Designing a nanobody against RuvB

The target is the bacterial Holliday junction DNA helicase RuvB, possibly a single domain of it: MRDFAQIMGDGVIDDLITDKALTMLDVDHEGLDYVDQKILRTMIEMYGGGPVGLGTLSVNIAEERETVEDMYEPYLIQKGFIMRTRSGRVATAKAYEHLGYEYNEK

The starting nanobody, numbered sequentially along its chain, is: QVQLQESGGGLVQPGGSLRLSCAASGSTSGINVMGWYRQVPGKERELVATIIRDGDTAFADSARGRFTISRGNAKNTVYLQMNNLKPEDTAVYYCWSPNAGYKPSLTWGQGTQVTVSS

This is the structural model for those sequences.
Amino acid sequence: MRDFAQIMGDGVIDDLITDKALTMLDVDHEGLDYVDQKILRTMIEMYGGGPVGLGTLSVNIAEERETVEDMYEPYLIQKGFIMRTRSGRVATAKAYEHLGYEYNEK
Amino acid sequence: QVQLQESGGGLVQPGGSLRLSCAASGSTSGINVMGWYRQVPGKERELVATIIRDGDTAFADSARGRFTISRGNAKNTVYLQMNNLKPEDTAVYYCWSPNAGYKPSLTWGQGTQVTVSS
Repeated sequence: MRDFAQIMGDGVIDDLITDKALTMLDVDHEGLDYVDQKILRTMIEMYGGGPVGLGTLSVNIAEERETVEDMYEPYLIQKGFIMRTRSGRVATAKAYEHLGYEYNEK
Repeated sequence: QVQLQESGGGLVQPGGSLRLSCAASGSTSGINVMGWYRQVPGKERELVATIIRDGDTAFADSARGRFTISRGNAKNTVYLQMNNLKPEDTAVYYCWSPNAGYKPSLTWGQGTQVTVSS
């Protein structure tokens, strides 16, 4: 879960009762927000699942390198949606399945 | 459209070795990434190893140091060399490859059983 308490900074309102519904509407059932999904779709649709370098990925999704590397990649790696190689990031089968891309069986 | 066929599975004693093969056929010119997943009944498929056309590889922690992955010289064939096998490596091993055509898709093989048992 991306950090709800961080958004609420001051702690003035009990976050148990707050506008969590709006935040949850912005994430899917694995906790991926629209930027997370854009990363995966870009890799899959534009780069054949990778490998994609950090700089190339950051430009294509219009995010700073630090934001991609520090805020988005750790969760995607932890949940198994991407992995790093020396040549760049590669989307996993979990990423394809999660986003509903077709399977090709005999 | 791409088809993947695994082979090389079987029964082996702990500490033994197996070499799995995955041959890709059909519309293979766009294949860049290939790899292996495994699945124990009742669990999710688990990534084992990935190889890219240029030869770069990546491994799950459970495979690092014991398994190697390589690509055949002429074609879209990938090999998984598994050494020092443990009972925990028992699973159905699936070859996989994403397709980079105009409509992205993901291809799986039919699977090959690896059983490590004393």

Every structure here is a prediction, and every outcome is computed from those structures rather than measured.

The first step combines A58N in the binder's CDR2 with L106E in CDR3, and the pair is predicted to diminish binding. Originally, A58 rests against target M83, while L106 lies among target A93, Y96 and Y103. The variant cannot be placed reliably on the target. Both changes bring polar groups to largely nonpolar contacts, so either could be responsible. The starting design remains the running best.

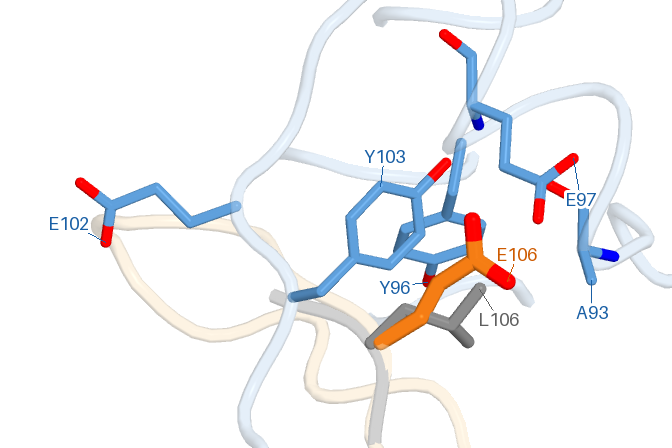
L106E is overlaid on the earlier pose near target A93, Y96 and Y103, with the old side chain gray, the new one orange and target residues blue. These views use one predicted model apiece and draw its polar contacts as dashes; the text follows the consensus of the predictions, so the two can differ.

Next come I52T in CDR2 and N99F in CDR3, which are predicted to be tolerated. The smaller threonine keeps isoleucine's contact with target P51 but loses T85. N99 only grazes target N104, and F99 finds no lasting partner. Hydrogen bonds from binder N32 and D54 also disappear, at little apparent net cost. Neither change is kept.

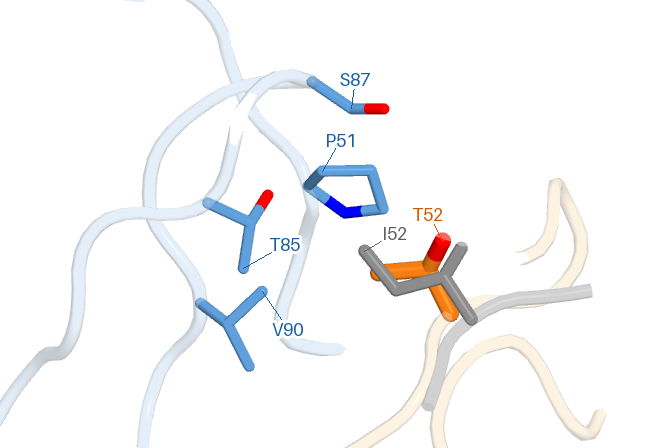
I52T is shown with target P51, T85, S87 and V90.

With D56I in CDR2, the modelled interface deteriorates. The aspartate lies against target R86 and hydrogen-bonds to both the backbone and side chain of S87. An isoleucine side chain cannot make these bonds, which probably explains why no convincing pose emerges. D56 stays.

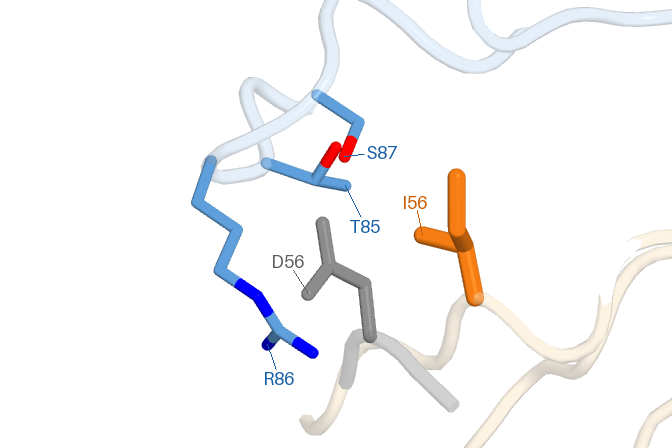
D56I is shown beside target T85, R86 and S87.

S105G in CDR3 leaves predicted binding about the same. Serine leans on target E102, whereas glycine only brushes Y96, Y101 and E102. Meanwhile, binder L106 picks up target E97. The serine side chain seems to matter little, and the running best is unchanged.

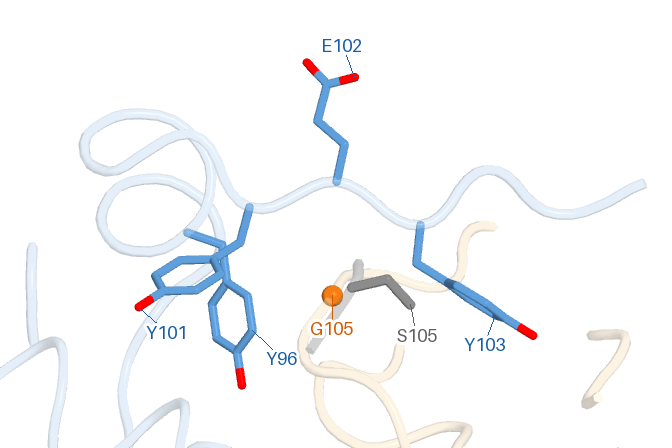
S105G is shown with target Y96, Y101, E102 and Y103.

A58Y is predicted to boost binding greatly. Tyrosine meets the same partner as alanine, target M83, and binder T50 now reaches that methionine too. Aromatic rings pair well with methionine, and the larger side chain plausibly covers more of it. This variant becomes the running best.

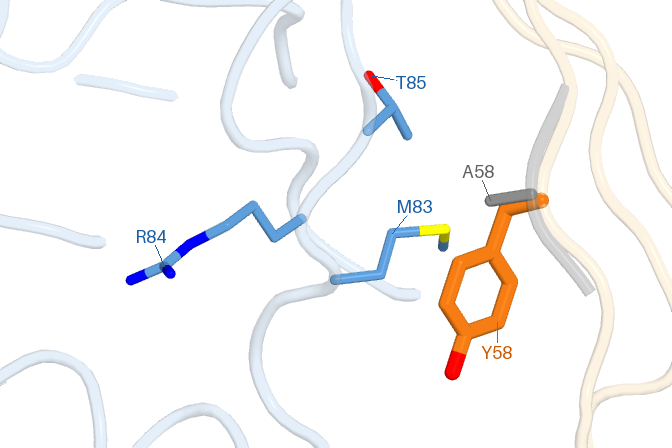
A58Y is shown against target M83, R84 and T85.

The following step pairs D56Y with T107S in CDR3 and is predicted to be severely damaging. In the running best, D56 hydrogen-bonds to target T85, S87 and the backbone of R86 and S87, and forms a salt bridge with R86. T107 has only a glancing contact with target N104. The variant has no reliable pose. Losing the aspartate's network is the likelier cause, though the two changes are not separated here, and both are dropped.

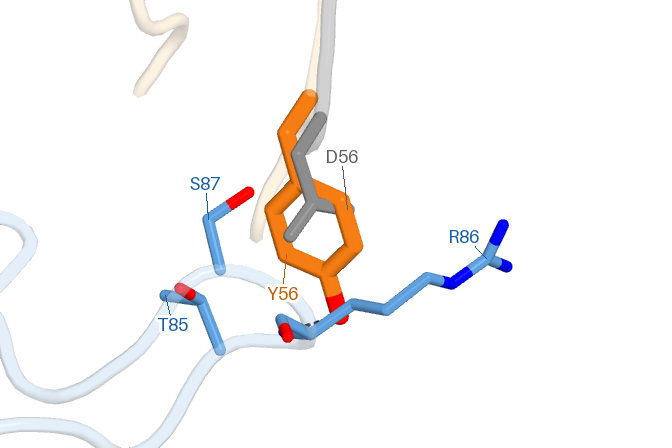
D56Y is shown beside target T85, R86 and S87.

Together, D54F in CDR2 and P104V in CDR3 are predicted to bind far worse. D54 supplies a hydrogen bond to target S87, and P104 nestles against target I44, E45 and Y101. Phenylalanine cannot replace that bond, and valine lacks the ring with which proline constrains a loop. With no dependable pose, the loss cannot be assigned to either, and neither is kept.

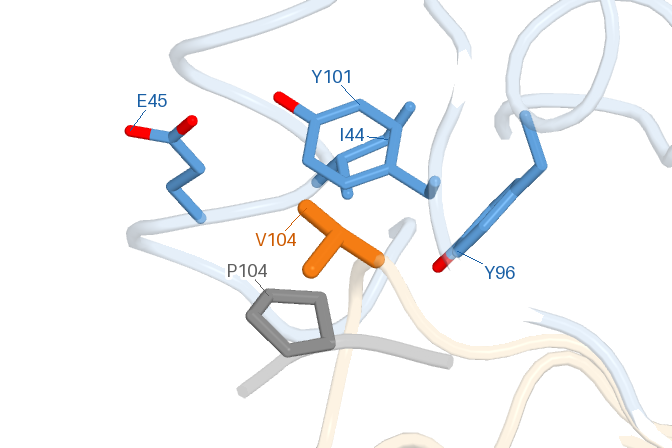
P104V is overlaid on the earlier pose near target I44, E45, Y96 and Y101.

With V33I in CDR1 and T107S, the modelled interface improves. Valine touches only target V90, while the longer isoleucine also reaches G49 and G50, where the absence of side chains lets a nonpolar group approach the backbone. S107 makes no consistent target contact. The visible gain is at position 33, but the outcome belongs to the pair, and both enter the running best.

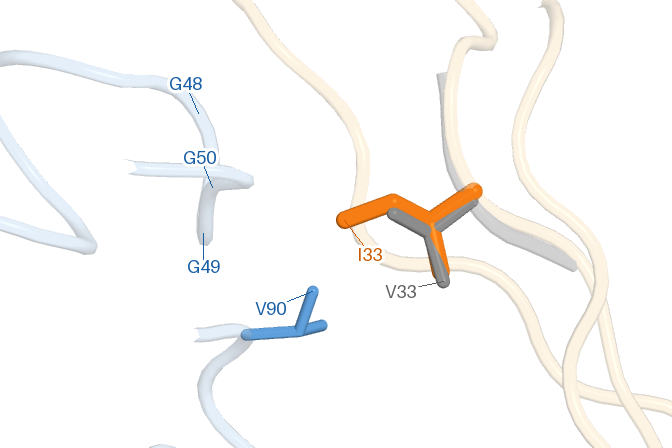
V33I is shown with target G48, G49, G50 and V90.

I52V is predicted to be tolerated. Like threonine earlier, valine holds on to target P51 and gives up T85, suggesting that the T85 contact from this position is dispensable. With nothing gained, I52 stays.

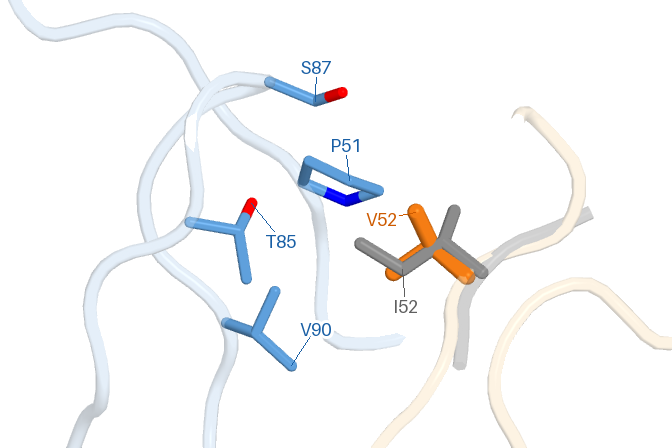
I52V is shown with target P51, T85, S87 and V90.

The reversal I33V, with S107 left in place, performs about the same in silico. The contacts with target G49 and G50 vanish and V90 remains. This cautions against crediting the earlier gain to isoleucine alone, and the contacts do not settle where it came from. The running best keeps I33.

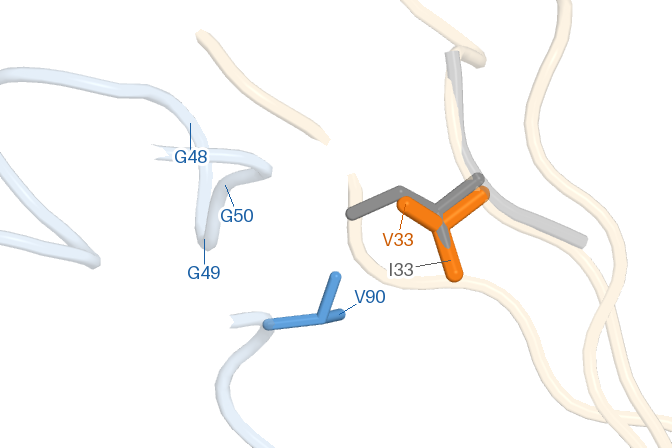
I33V is shown with target G48, G49, G50 and V90.

D56E is predicted to diminish binding sharply. Glutamate preserves the charge and the hydrogen bonds to target S87 and the backbone of R86 and S87, but it merely touches T85, to which aspartate hydrogen-bonds. The extra methylene probably spoils the fit to this loop, so charge alone appears insufficient. The change is discarded.

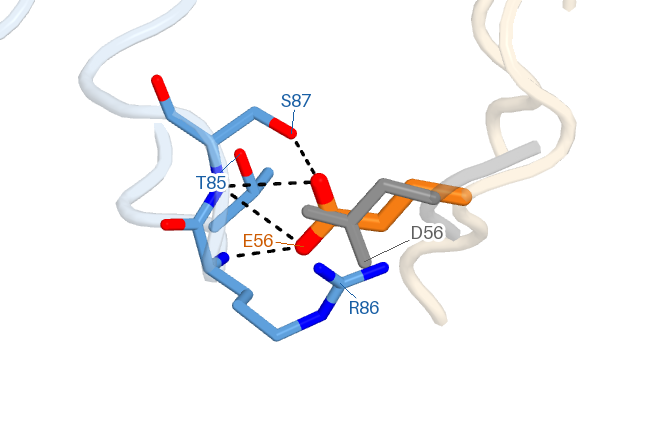
D56E is shown beside target T85, R86 and S87.

The CDR2 pair T50K and Y58N underperforms badly in silico. Both original residues sit against target M83, and the variant finds no credible pose. A charged lysine and a small polar asparagine are probably poor partners for methionine, though their effects cannot be separated. T50 and Y58 remain.

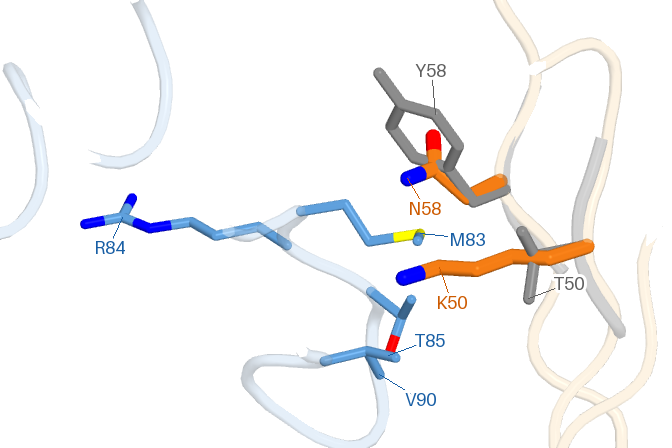
T50K and Y58N are overlaid on the earlier pose near target M83, R84, T85 and V90.

I52L with Y58D is predicted to bind much worse. Leucine retains target P51 and T85 and adds V90, but aspartate scarcely reaches M83. Binder L47 also loses M83, I33 loses G50, and D56 loses its bond to T85, while binder Q1 gains a hydrogen bond to target N104. Uncovering the methionine is the likelier explanation, although leucine is not tested alone. Neither change is carried forward.

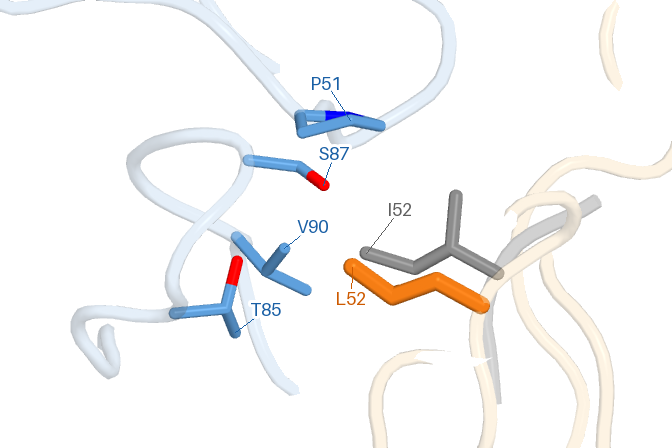
I52L is shown with target P51, T85, S87 and V90.

I33Y is predicted to be highly damaging. Tyrosine keeps target G49 and V90 and adds hydrogen bonds to the backbone of G49 and A91, but the G50 contact goes, as does the bond from binder D56 to T85. The bulky ring may shift the binder enough to disturb CDR2, so new hydrogen bonds need not mean a better design. I33 stays.

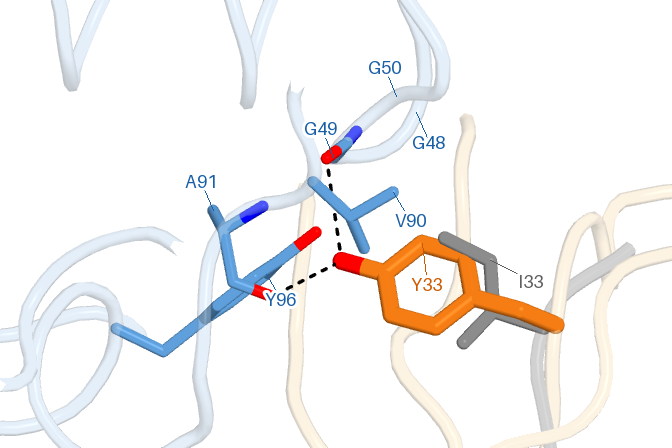
I33Y is shown with target G49, G50, V90 and A91.

L106F is predicted to be advantageous. Leucine touches target A93, Y96, E97 and Y103. Phenylalanine gives up A93 but adds Y101 and E102, and its backbone hydrogen-bonds to N104 as well as E102. Binder W96 gains target Y96 and binder W108 gains E97, although I33 loses G50 and binder R45 loses a salt bridge to E97. An aromatic ring seems well suited to this tyrosine-rich patch, and the variant becomes the running best.

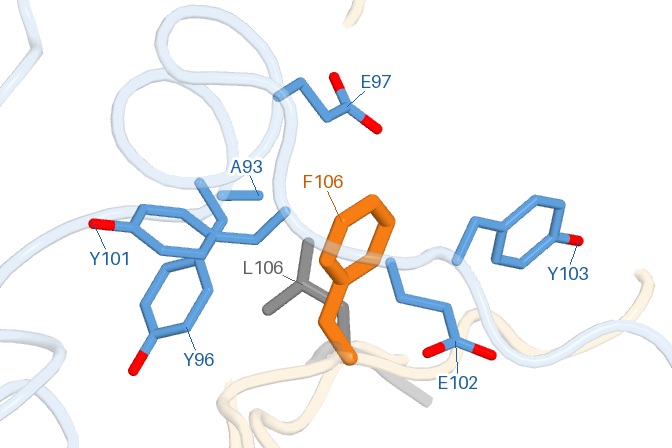
L106F is shown among target Y96, E97, Y101, E102 and Y103.

With I33A and F106L, the modelled interface deteriorates steeply. Alanine loses target G49 and V90, while leucine regains A93 but no longer lies against Y101 and E102. The new contacts of binder W96 and W108 disappear, along with the bond from D56 to T85. F106L alone would simply undo the previous gain, so the larger drop suggests that alanine is also too small for position 33. Both changes are dropped.

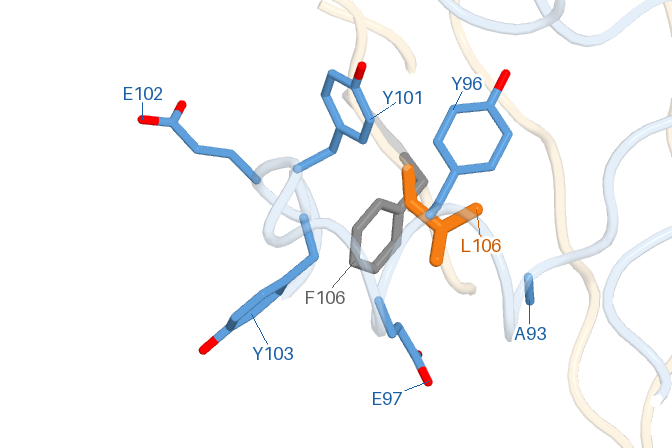
F106L is shown among target A93, Y96, E97, Y101 and Y103.

The best design overall carries V33I, A58Y, L106F and T107S. It has a confidently modelled interface and is predicted to bind far better than the start: QVQLQESGGGLVQPGGSLRLSCAASGSTSGINIMGWYRQVPGKERELVATIIRDGDTYFADSARGRFTISRGNAKNTVYLQMNNLKPEDTAVYYCWSPNAGYKPSFSWGQGTQVTVSS

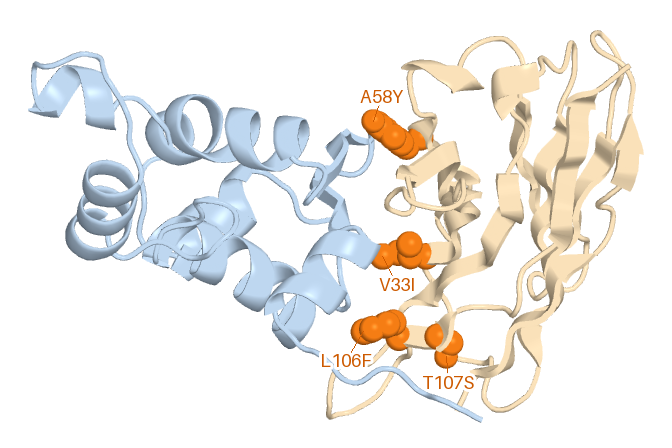
The final complex is shown with the target pale blue, the binder pale orange and the side chains that differ from the start as orange spheres.

The predictions favor a binder that covers two nonpolar patches and fits a polar loop precisely. Target M83 is best served by tyrosine at binder position 58, supported by L47 and T50. The patch formed by target Y96, Y101 and Y103 prefers phenylalanine at 106, with W96, P104 and W108 nearby. The target's T85 to S87 stretch calls for aspartate at 56, where even glutamate fares poorly. Position 33, facing target V90, suits a medium branched side chain such as isoleucine or valine, while 52 accepts smaller branched residues and 105 accepts glycine. The predictions argue against replacing D56 or placing tyrosine at 33. Less firmly, since the evidence comes from paired changes, they also disfavor alanine at 33, small polar or charged residues against M83, an acid at 106, and replacing D54 and P104.